# Reading an antibody interface with NifT

On one strand of the nitrogen fixation protein NifT sits an aspartate, a negative charge with a lysine and an arginine for neighbours. What should an antibody Fv offer such a mixed surface?

Target: MKVMIRRNAAGELSAYVPKKDLEEPIVSQEKPEMWGGTVTLANGWQLVLPEMAEGTTLPITVDARKLAGSDD

Starting design: VH: EVQLVQSGAEVKKPGSSVKVSCKASGGTISKSLISWVRQAPGQGLEWMGGIVPDLGIINYAQKFQGRVTITADESTSTAYMELSSLRSEDTAVYYCARDNLLTPNGLDSWGQGTLVTVSS VL: NFMLTQPHSVSESPGKTVTISCTRSSGNIGGNFVYWYQQRPGSAPTTVIYRDDERPSGVPDRFSGSIDSSSNSASLTISGLKTEDEADYYCQSEDSTPGILVFGGGTKLTVL

In silico complex, binder last:
Amino acid sequence: MKVMIRRNAAGELSAYVPKKDLEEPIVSQEKPEMWGGTVTLANGWQLVLPEMAEGTTLPITVDARKLAGSDD
Amino acid sequence: EVQLVQSGAEVKKPGSSVKVSCKASGGTISKSLISWVRQAPGQGLEWMGGIVPDLGIINYAQKFQGRVTITADESTSTAYMELSSLRSEDTAVYYCARDNLLTPNGLDSWGQGTLVTVSS
Amino acid sequence: NFMLTQPHSVSESPGKTVTISCTRSSGNIGGNFVYWYQQRPGSAPTTVIYRDDERPSGVPDRFSGSIDSSSNSASLTISGLKTEDEADYYCQSEDSTPGILVFGGGTKLTVL
């Protein structure tokens, strides 16, 4: 799934899903740097984020797998 | 580099079941999508289903829903696919393939394939 | 559910360019990444394009991928065709339901 990782207007890390026109804040992270681990969105979605090169800047679009959530 | 080694070829009668194993060596199946893909003689690739073992996610293609069961044992880094109520049309090579969700390059590791022959 | 439609076969001469199409039947092709696999006879598939247009290490730069939103399709383009490129080629994308994969029907490339 294409997911853009960026900061929203409030300066919070967020995941934007262009296909659904959906943007949700990241509320918890498995890894402090978020990359190469699982993140949880405010809507209950869990995404596996890929590993990224050191110094990767935002915004960036990645291929992320959704694990759990209410949207089917 | 992960290597996927599958169980050997099987000959089955119609109405029976087959269970194919897929063992990952040289790595882990953590945060991996393990897919099962079959290919009938002279035909294309057909996705059957997949599992993300450490996350408990299992998905099946609609065509196989009710006949296929996919499981995994993380302690042995082994995935399994069981297909029941076999028909002659199920004669195919069955592949397992891995997508590493941390480096999502598609299905970048494939097992050698397991030929399942269903004959009366 | 959706389908990915590919031509059954394509052929072209060595040194020429071929394009293999992959048309999505419903939903936007650009909403999910497209992957391309090469399969030679008797072998498991191997990835030649990932994430629409990126090449794995070891894949020649004469292989390229593209997305055309107007025709709702992906394309694999192989320039400077070599006889070793003769193989079956499959596109693959993900359904809107996460974890559901869909393969195209496959294209047999003949290099004559």
């Amino acid at each position: 799934m294409k997911v853009m990782i960026r900061r929203n207007a409030a300066g919070e890390l967020s995941a934007y899903v262009p296909k659904k026109d959906l943007e949700e804040p990241i509320v918890s992270q498995e890894k402090p740097e978020m990359w190469g681990g699982t993140v949880t969105l405010a809507n209950g979605w869990q995404l596996v984020l890929p590993e990224m090169a050191e110094g990767t800047t935002l915004p960036i679009t990645v291929d992320a797998r959704k694990l759990a959530g209410s949207d089917d | 580099e992960v290597q996927l080694v599958q169980s050997g070829a099987e000959v089955k009668k119609p109405g029976s079941s087959v269970k194919v194993s897929c063992k990952a060596s040289g790595g882990t199946i953590s945060k991996s999508l393990i897919s099962w893909v079959r290919q009938a003689p002279g035909q294309g690739l057909e996705w059957m289903g997949g599992i993300v073992p450490d996350l408990g996610i299992i998905n099946y293609a609609q065509k196989f829903q009710g006949r296929v069961t996919i499981t995994a044992d993380e302690s042995t880094s082994t995935a399994y696919m069981e297909l029941s109520s076999l028909r002659s049309e199920d004669t195919a090579v069955y592949y397992c393939a891995r997508d590493n969700l941390l480096t999502p390059n598609g299905l970048d590791s494939w097992g050698q394939g397991t030929l399942v022959t269903v004959s009366s | 559910n959706f389908m990915l439609t590919q031509p059954h076969s394509v052929s072209e001469s060595p040194g020429k360019t071929v394009t293999i199409s992959c048309t999505r039947s419903s939903g936007n092709i650009g909403g999910n990444f497209v992957y391309w696999y090469q399969q030679r006879p008797g072998s498991a598939p191997t990835t030649v394009i990932y994430r629409d247009d990126e090449r794995p290490s070891g894949v020649p730069d004469r292989f390229s991928g593209s997305i055309d939103s107007s025709s709702n399709s992906a394309s694999l383009t192989i320039s400077g065709l070599k006889t070793e490129d003769e193989a079956d080629y499959y596109c693959q994308s993900e359904d809107s339901t996460p974890g559901i994969l869909v393969f195209g029907g496959g294209t047999k490339l003949t290099v004559l």

Nothing here is measured in a lab: the structures are predicted, and each outcome is a computed judgement of the interface. Numbering is sequential along each chain. Antibody residues are marked VH or VL, and unmarked residues belong to NifT. Each variant is made from the template, the best design so far, and compared with it.

## The surface around D63 and R65

VL F33, in CDR-L1, rests against K2, V62 and that aspartate, D63. VL R51, in CDR-L2, has no lasting contact with NifT. Would VL F33K + VL R51A help or hurt the interaction?

Prediction: Hurt. The variant cannot be placed reliably on the target. Trading an aromatic ring for a positive charge beside K2 is a plausible cause, although either mutation could be responsible.

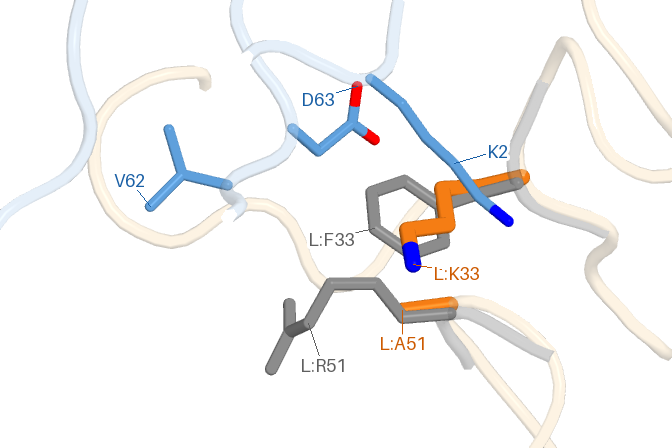
VL F33K + VL R51A overlaid on the template's pose, with old side chains gray, new ones orange, and target residues K2, V62 and D63 blue. These views use one predicted model apiece and draw its polar contacts as dashes; the text counts only contacts that most of the models share.

VH P104, in CDR-H3, lies against P50 and D63. How would you rate VH P104Q?

Prediction: Neutral, most likely, so the template stays. The pose shifts, with glutamine along D63, A64 and R65. VL R51 gains a salt bridge to D63 while VH L102 loses its backbone hydrogen bond to E51, so gains and losses may cancel.

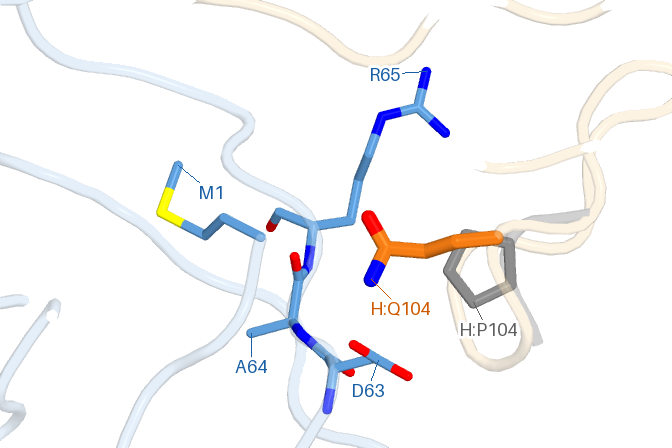
VH P104Q near D63, A64 and R65, with the template overlaid on the new pose.

VH I57, in CDR-H2, touches L67, and VL F33 covers K2, V62 and D63. Does VH I57L + VL F33R raise binding?

Prediction: It doesn't; it lowers it. No dependable pose emerges. Both variants with a positive charge at VL 33 fare worse, which suggests a mismatch near K2, but neither isolates that mutation.

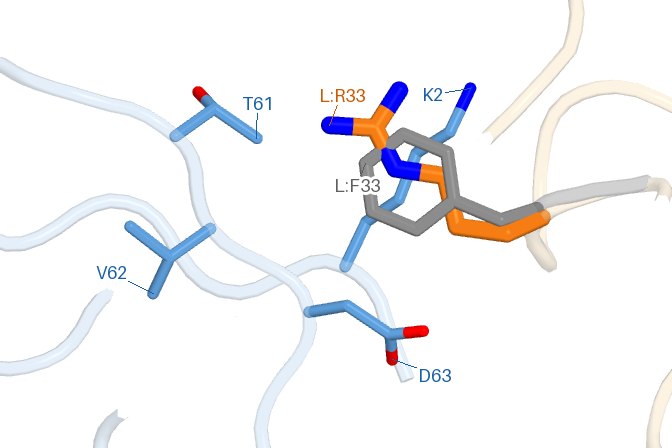
VL F33R overlaid on the template's pose, beside K2, T61, V62 and D63.

VH L101, in CDR-H3, leans on R65. Is VH L101I an upgrade or a downgrade?

Prediction: A downgrade. The placement is too uncertain to supply contacts. Isoleucine is the same size as leucine but branches nearer the backbone, so shape may matter here as well as hydrophobicity.

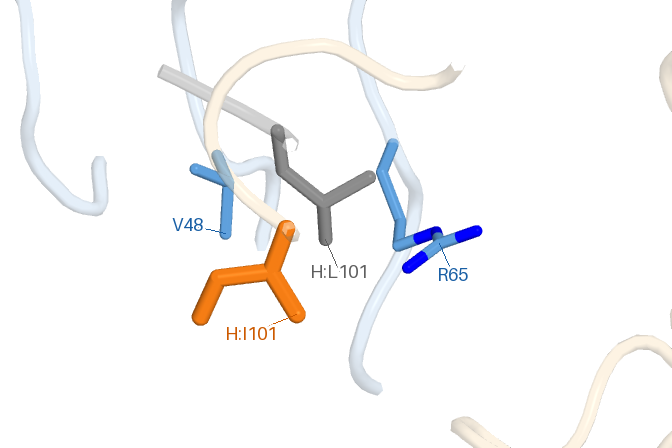
VH L101I beside V48 and R65.

VL Y35, in CDR-L1, forms a hydrogen bond with D63. Would VL Y35E help or hurt?

Prediction: Hurt. There is no trustworthy pose to inspect, but replacing a hydrogen bond donor with a carboxylate probably sets up repulsion with D63.

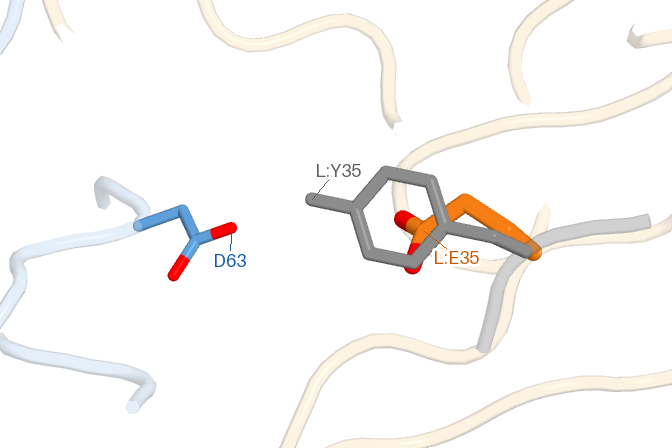
VL Y35E beside D63.

## CDR-H1 and E30

VH K31 makes a salt bridge with E30. How would you rate VH K31Y?

Prediction: Most likely neutral, and the mutation is not kept. Tyrosine hydrogen bonds to E30 and lies against V48, which may repay the lost charge pairing.

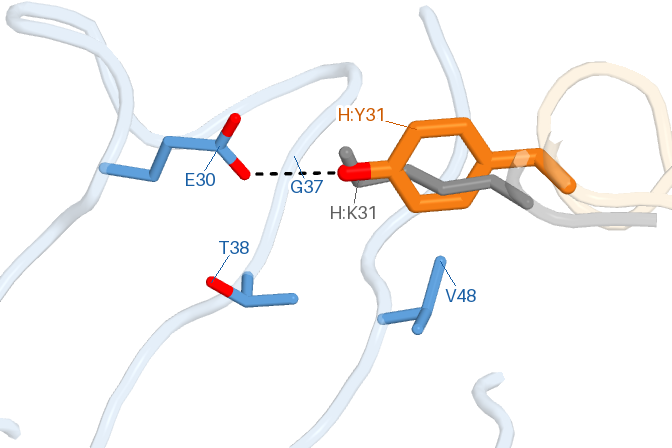
VH K31Y among E30, G37, T38 and V48.

## CDR-L1 and CDR-H3

VL N32 hydrogen bonds to K19, next to the VL F33 ring on K2, V62 and D63. Does VL N32F + VL F33Y raise binding?

Prediction: It doesn't; binding is flat, and the template stands. In a shifted pose, VL F32 only grazes D71. VL Y33 contacts M1, K2 and D63 and hydrogen bonds to D63, while VL Y35 loses its own bond there. The pair seems to exchange contacts without a net gain.

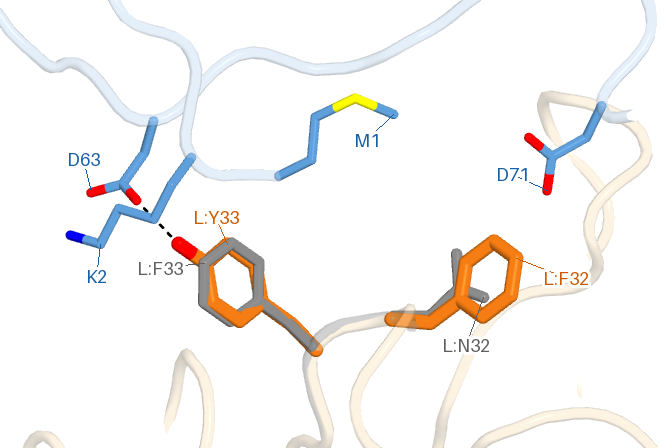
VL N32F + VL F33Y near M1, K2, D63 and D71, with the template overlaid on the new pose.

Return to VH P104, against P50 and D63. Is VH P104E an upgrade or a downgrade?

Prediction: A downgrade, with no reliable placement. Since the similarly sized glutamine is tolerated, the likely trouble is negative charge near D63.

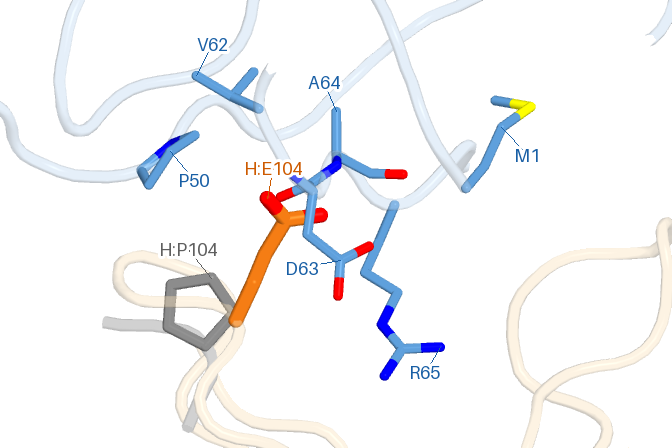
VH P104E overlaid on the template's pose, near P50, D63 and R65.

VL G31, in CDR-L1, only brushes K2 and K19. Would VL G31D help or hurt?

Prediction: Help, and this variant becomes the template. The aspartate settles against K19 in a helical part of NifT. No salt bridge appears, but an acid plausibly suits these nearby lysines.

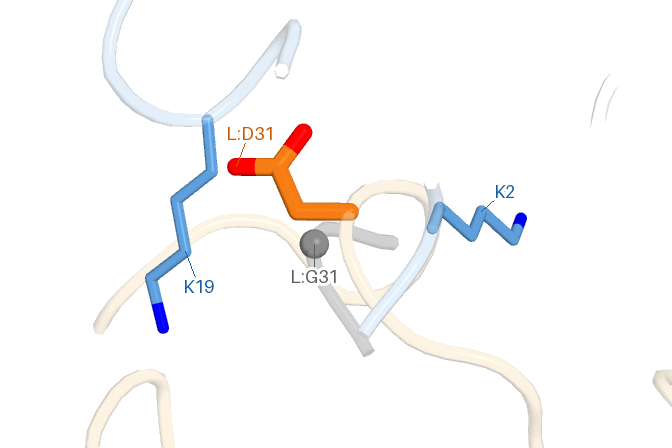
VL G31D beside K2 and K19.

## CDR-H2 and the L67 patch

VH L55 rests on L67. How would you rate VH L55Y?

Prediction: Beneficial, by a large margin, and it joins the template. Tyrosine keeps L67 and also reaches T38, so its broader ring probably covers these strands better. Across the interface, VL D31 gains P18, and VL E94 switches its salt bridge from R65 to K19. Those changes may contribute too.

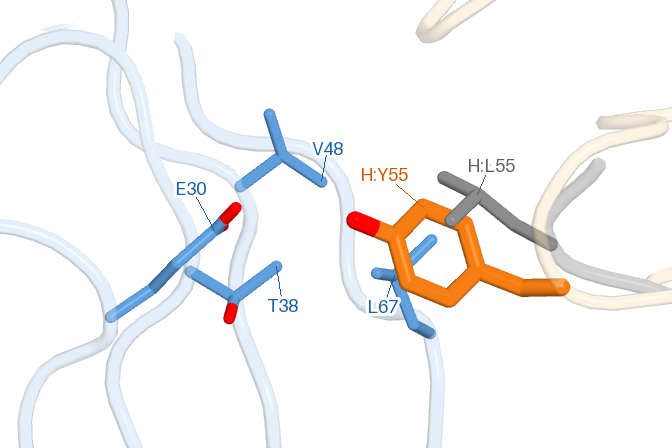
VH L55Y among E30, T38, V48 and L67.

Nearby, VH V52 makes only glancing contact with L67. Does VH V52F raise binding?

Prediction: It doesn't; it lowers it sharply. Phenylalanine finds no stable partner on NifT, and VL contacts with M1, P18 and K19 are lost. The added bulk may disturb how the antibody sits, though the contacts do not show how.

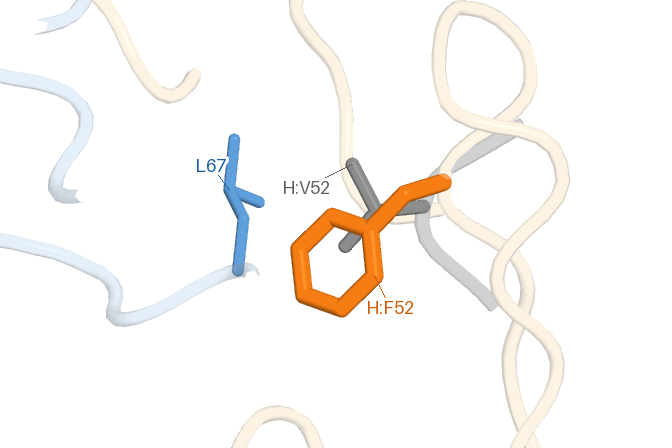
VH V52F beside L67.

## CDR-H3 and the E51 loop

VH L102 fits against G36 and E51, and its backbone hydrogen bonds to that of E51. Is VH L102N an upgrade or a downgrade?

Prediction: A large downgrade. Asparagine retains both interactions with E51 but loses G36, and VL contacts with P18 and K19 also go. The backbone bond is apparently insufficient without leucine's nonpolar packing.

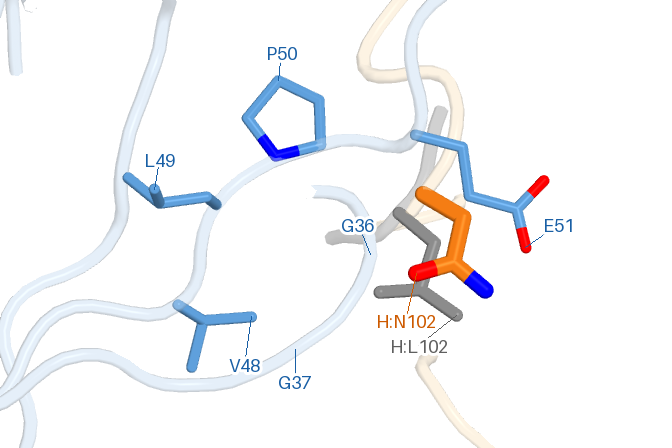
VH L102N near G36, P50 and E51.

## The light chain at K19 and K20

VL N32 hydrogen bonds to K19, while VL S96, in CDR-L3, skims K19 and K20. Would VL N32D + VL S96D help or hurt?

Prediction: Help, and both mutations enter the template. VL D32 forms a salt bridge with K19, touches M1 and hydrogen bonds to the K2 backbone. VL D96 uses its backbone to hydrogen bond with K20, and VL E94 no longer sits close to the like charge of D63. Better charge matching is the likely reason, but the credit belongs to the pair.

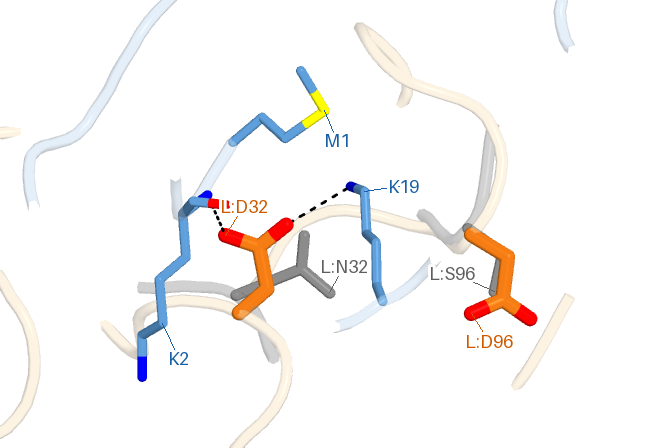
VL N32D + VL S96D near M1, K2 and K19.

## CDR-H3 beside P50 and E51

In this template, VH P104 still meets P50 and D63. How would you rate VH P104Y?

Prediction: Harmful, and strongly so. The pose shifts, with tyrosine along D63, A64 and R65 and hydrogen bonded to the A64 backbone. The backbone bonds from VH L102 to E51 and VL G30 to K2 disappear. Yet glutamine loses those same bonds without penalty in the earlier template, so they cannot be the whole explanation. The bulky ring may be harder to accommodate.

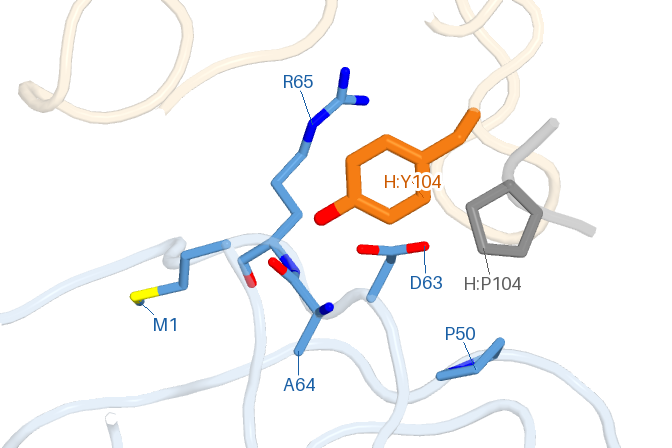
VH P104Y near P50, D63, A64 and R65.

VH T103 scarcely reaches E51. Does VH T103S raise binding?

Prediction: It doesn't; binding is flat, and threonine stays. Serine makes no persistent contact, suggesting that the missing methyl group contributes little.

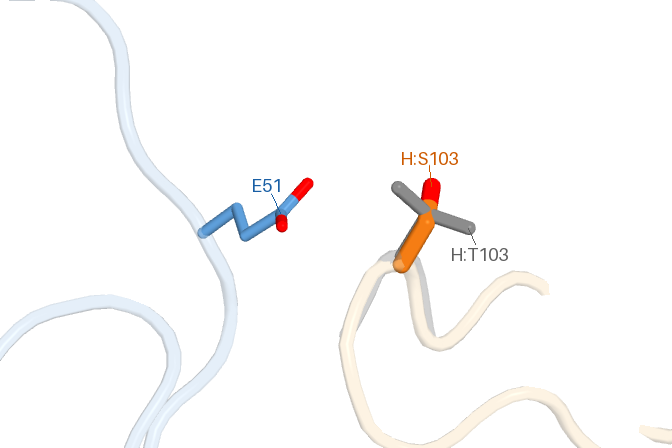
VH T103S beside E51.

## The whole interface

The best design carries VH L55Y + VL G31D + VL N32D + VL S96D. Its interface is confidently modelled, and its predicted binding ranks far above that of the start.

Final design: VH: EVQLVQSGAEVKKPGSSVKVSCKASGGTISKSLISWVRQAPGQGLEWMGGIVPDYGIINYAQKFQGRVTITADESTSTAYMELSSLRSEDTAVYYCARDNLLTPNGLDSWGQGTLVTVSS VL: NFMLTQPHSVSESPGKTVTISCTRSSGNIGDDFVYWYQQRPGSAPTTVIYRDDERPSGVPDRFSGSIDSSSNSASLTISGLKTEDEADYYCQSEDDTPGILVFGGGTKLTVL

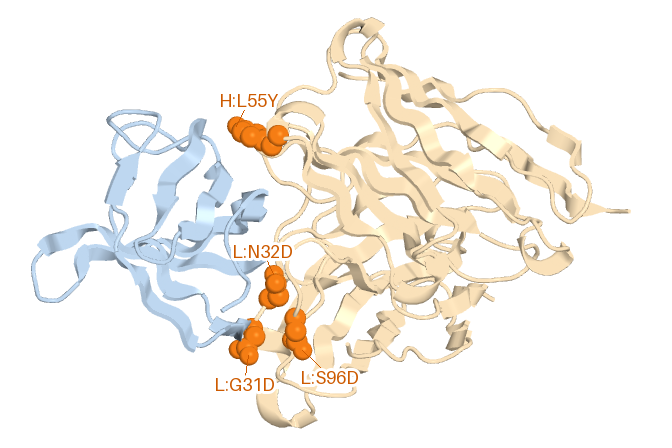
The final complex, with NifT pale blue, the antibody pale orange, and side chains that differ from the start as orange spheres.

So what does NifT want from a binder? On the heavy chain, the predictions favor close packing: tyrosine at VH 55 across T38, V48 and L67, leucine at VH 101 against V48 and R65, and leucine at VH 102 against G36, with its backbone bonded to E51. Proline suits VH 104, although glutamine is tolerated in the starting design.

On the light chain, they favor an aromatic ring at VL 33 over K2 and D63, and a hydrogen bond donor for D63 at VL 35. Acids at VL 31 and at the VL 32 and VL 96 pair suit the surface around K19 and K20. VL D52 and VL E94 supply further modelled salt bridges, though neither is varied.

The predictions argue against acids facing D63 from VL 35 or VH 104, large rings at VH 52 or VH 104, isoleucine at VH 101, asparagine at VH 102, and probably positive charge at VL 33. Charge has to be matched locally: the acidic side chains favored beside NifT's lysines are disfavored beside D63.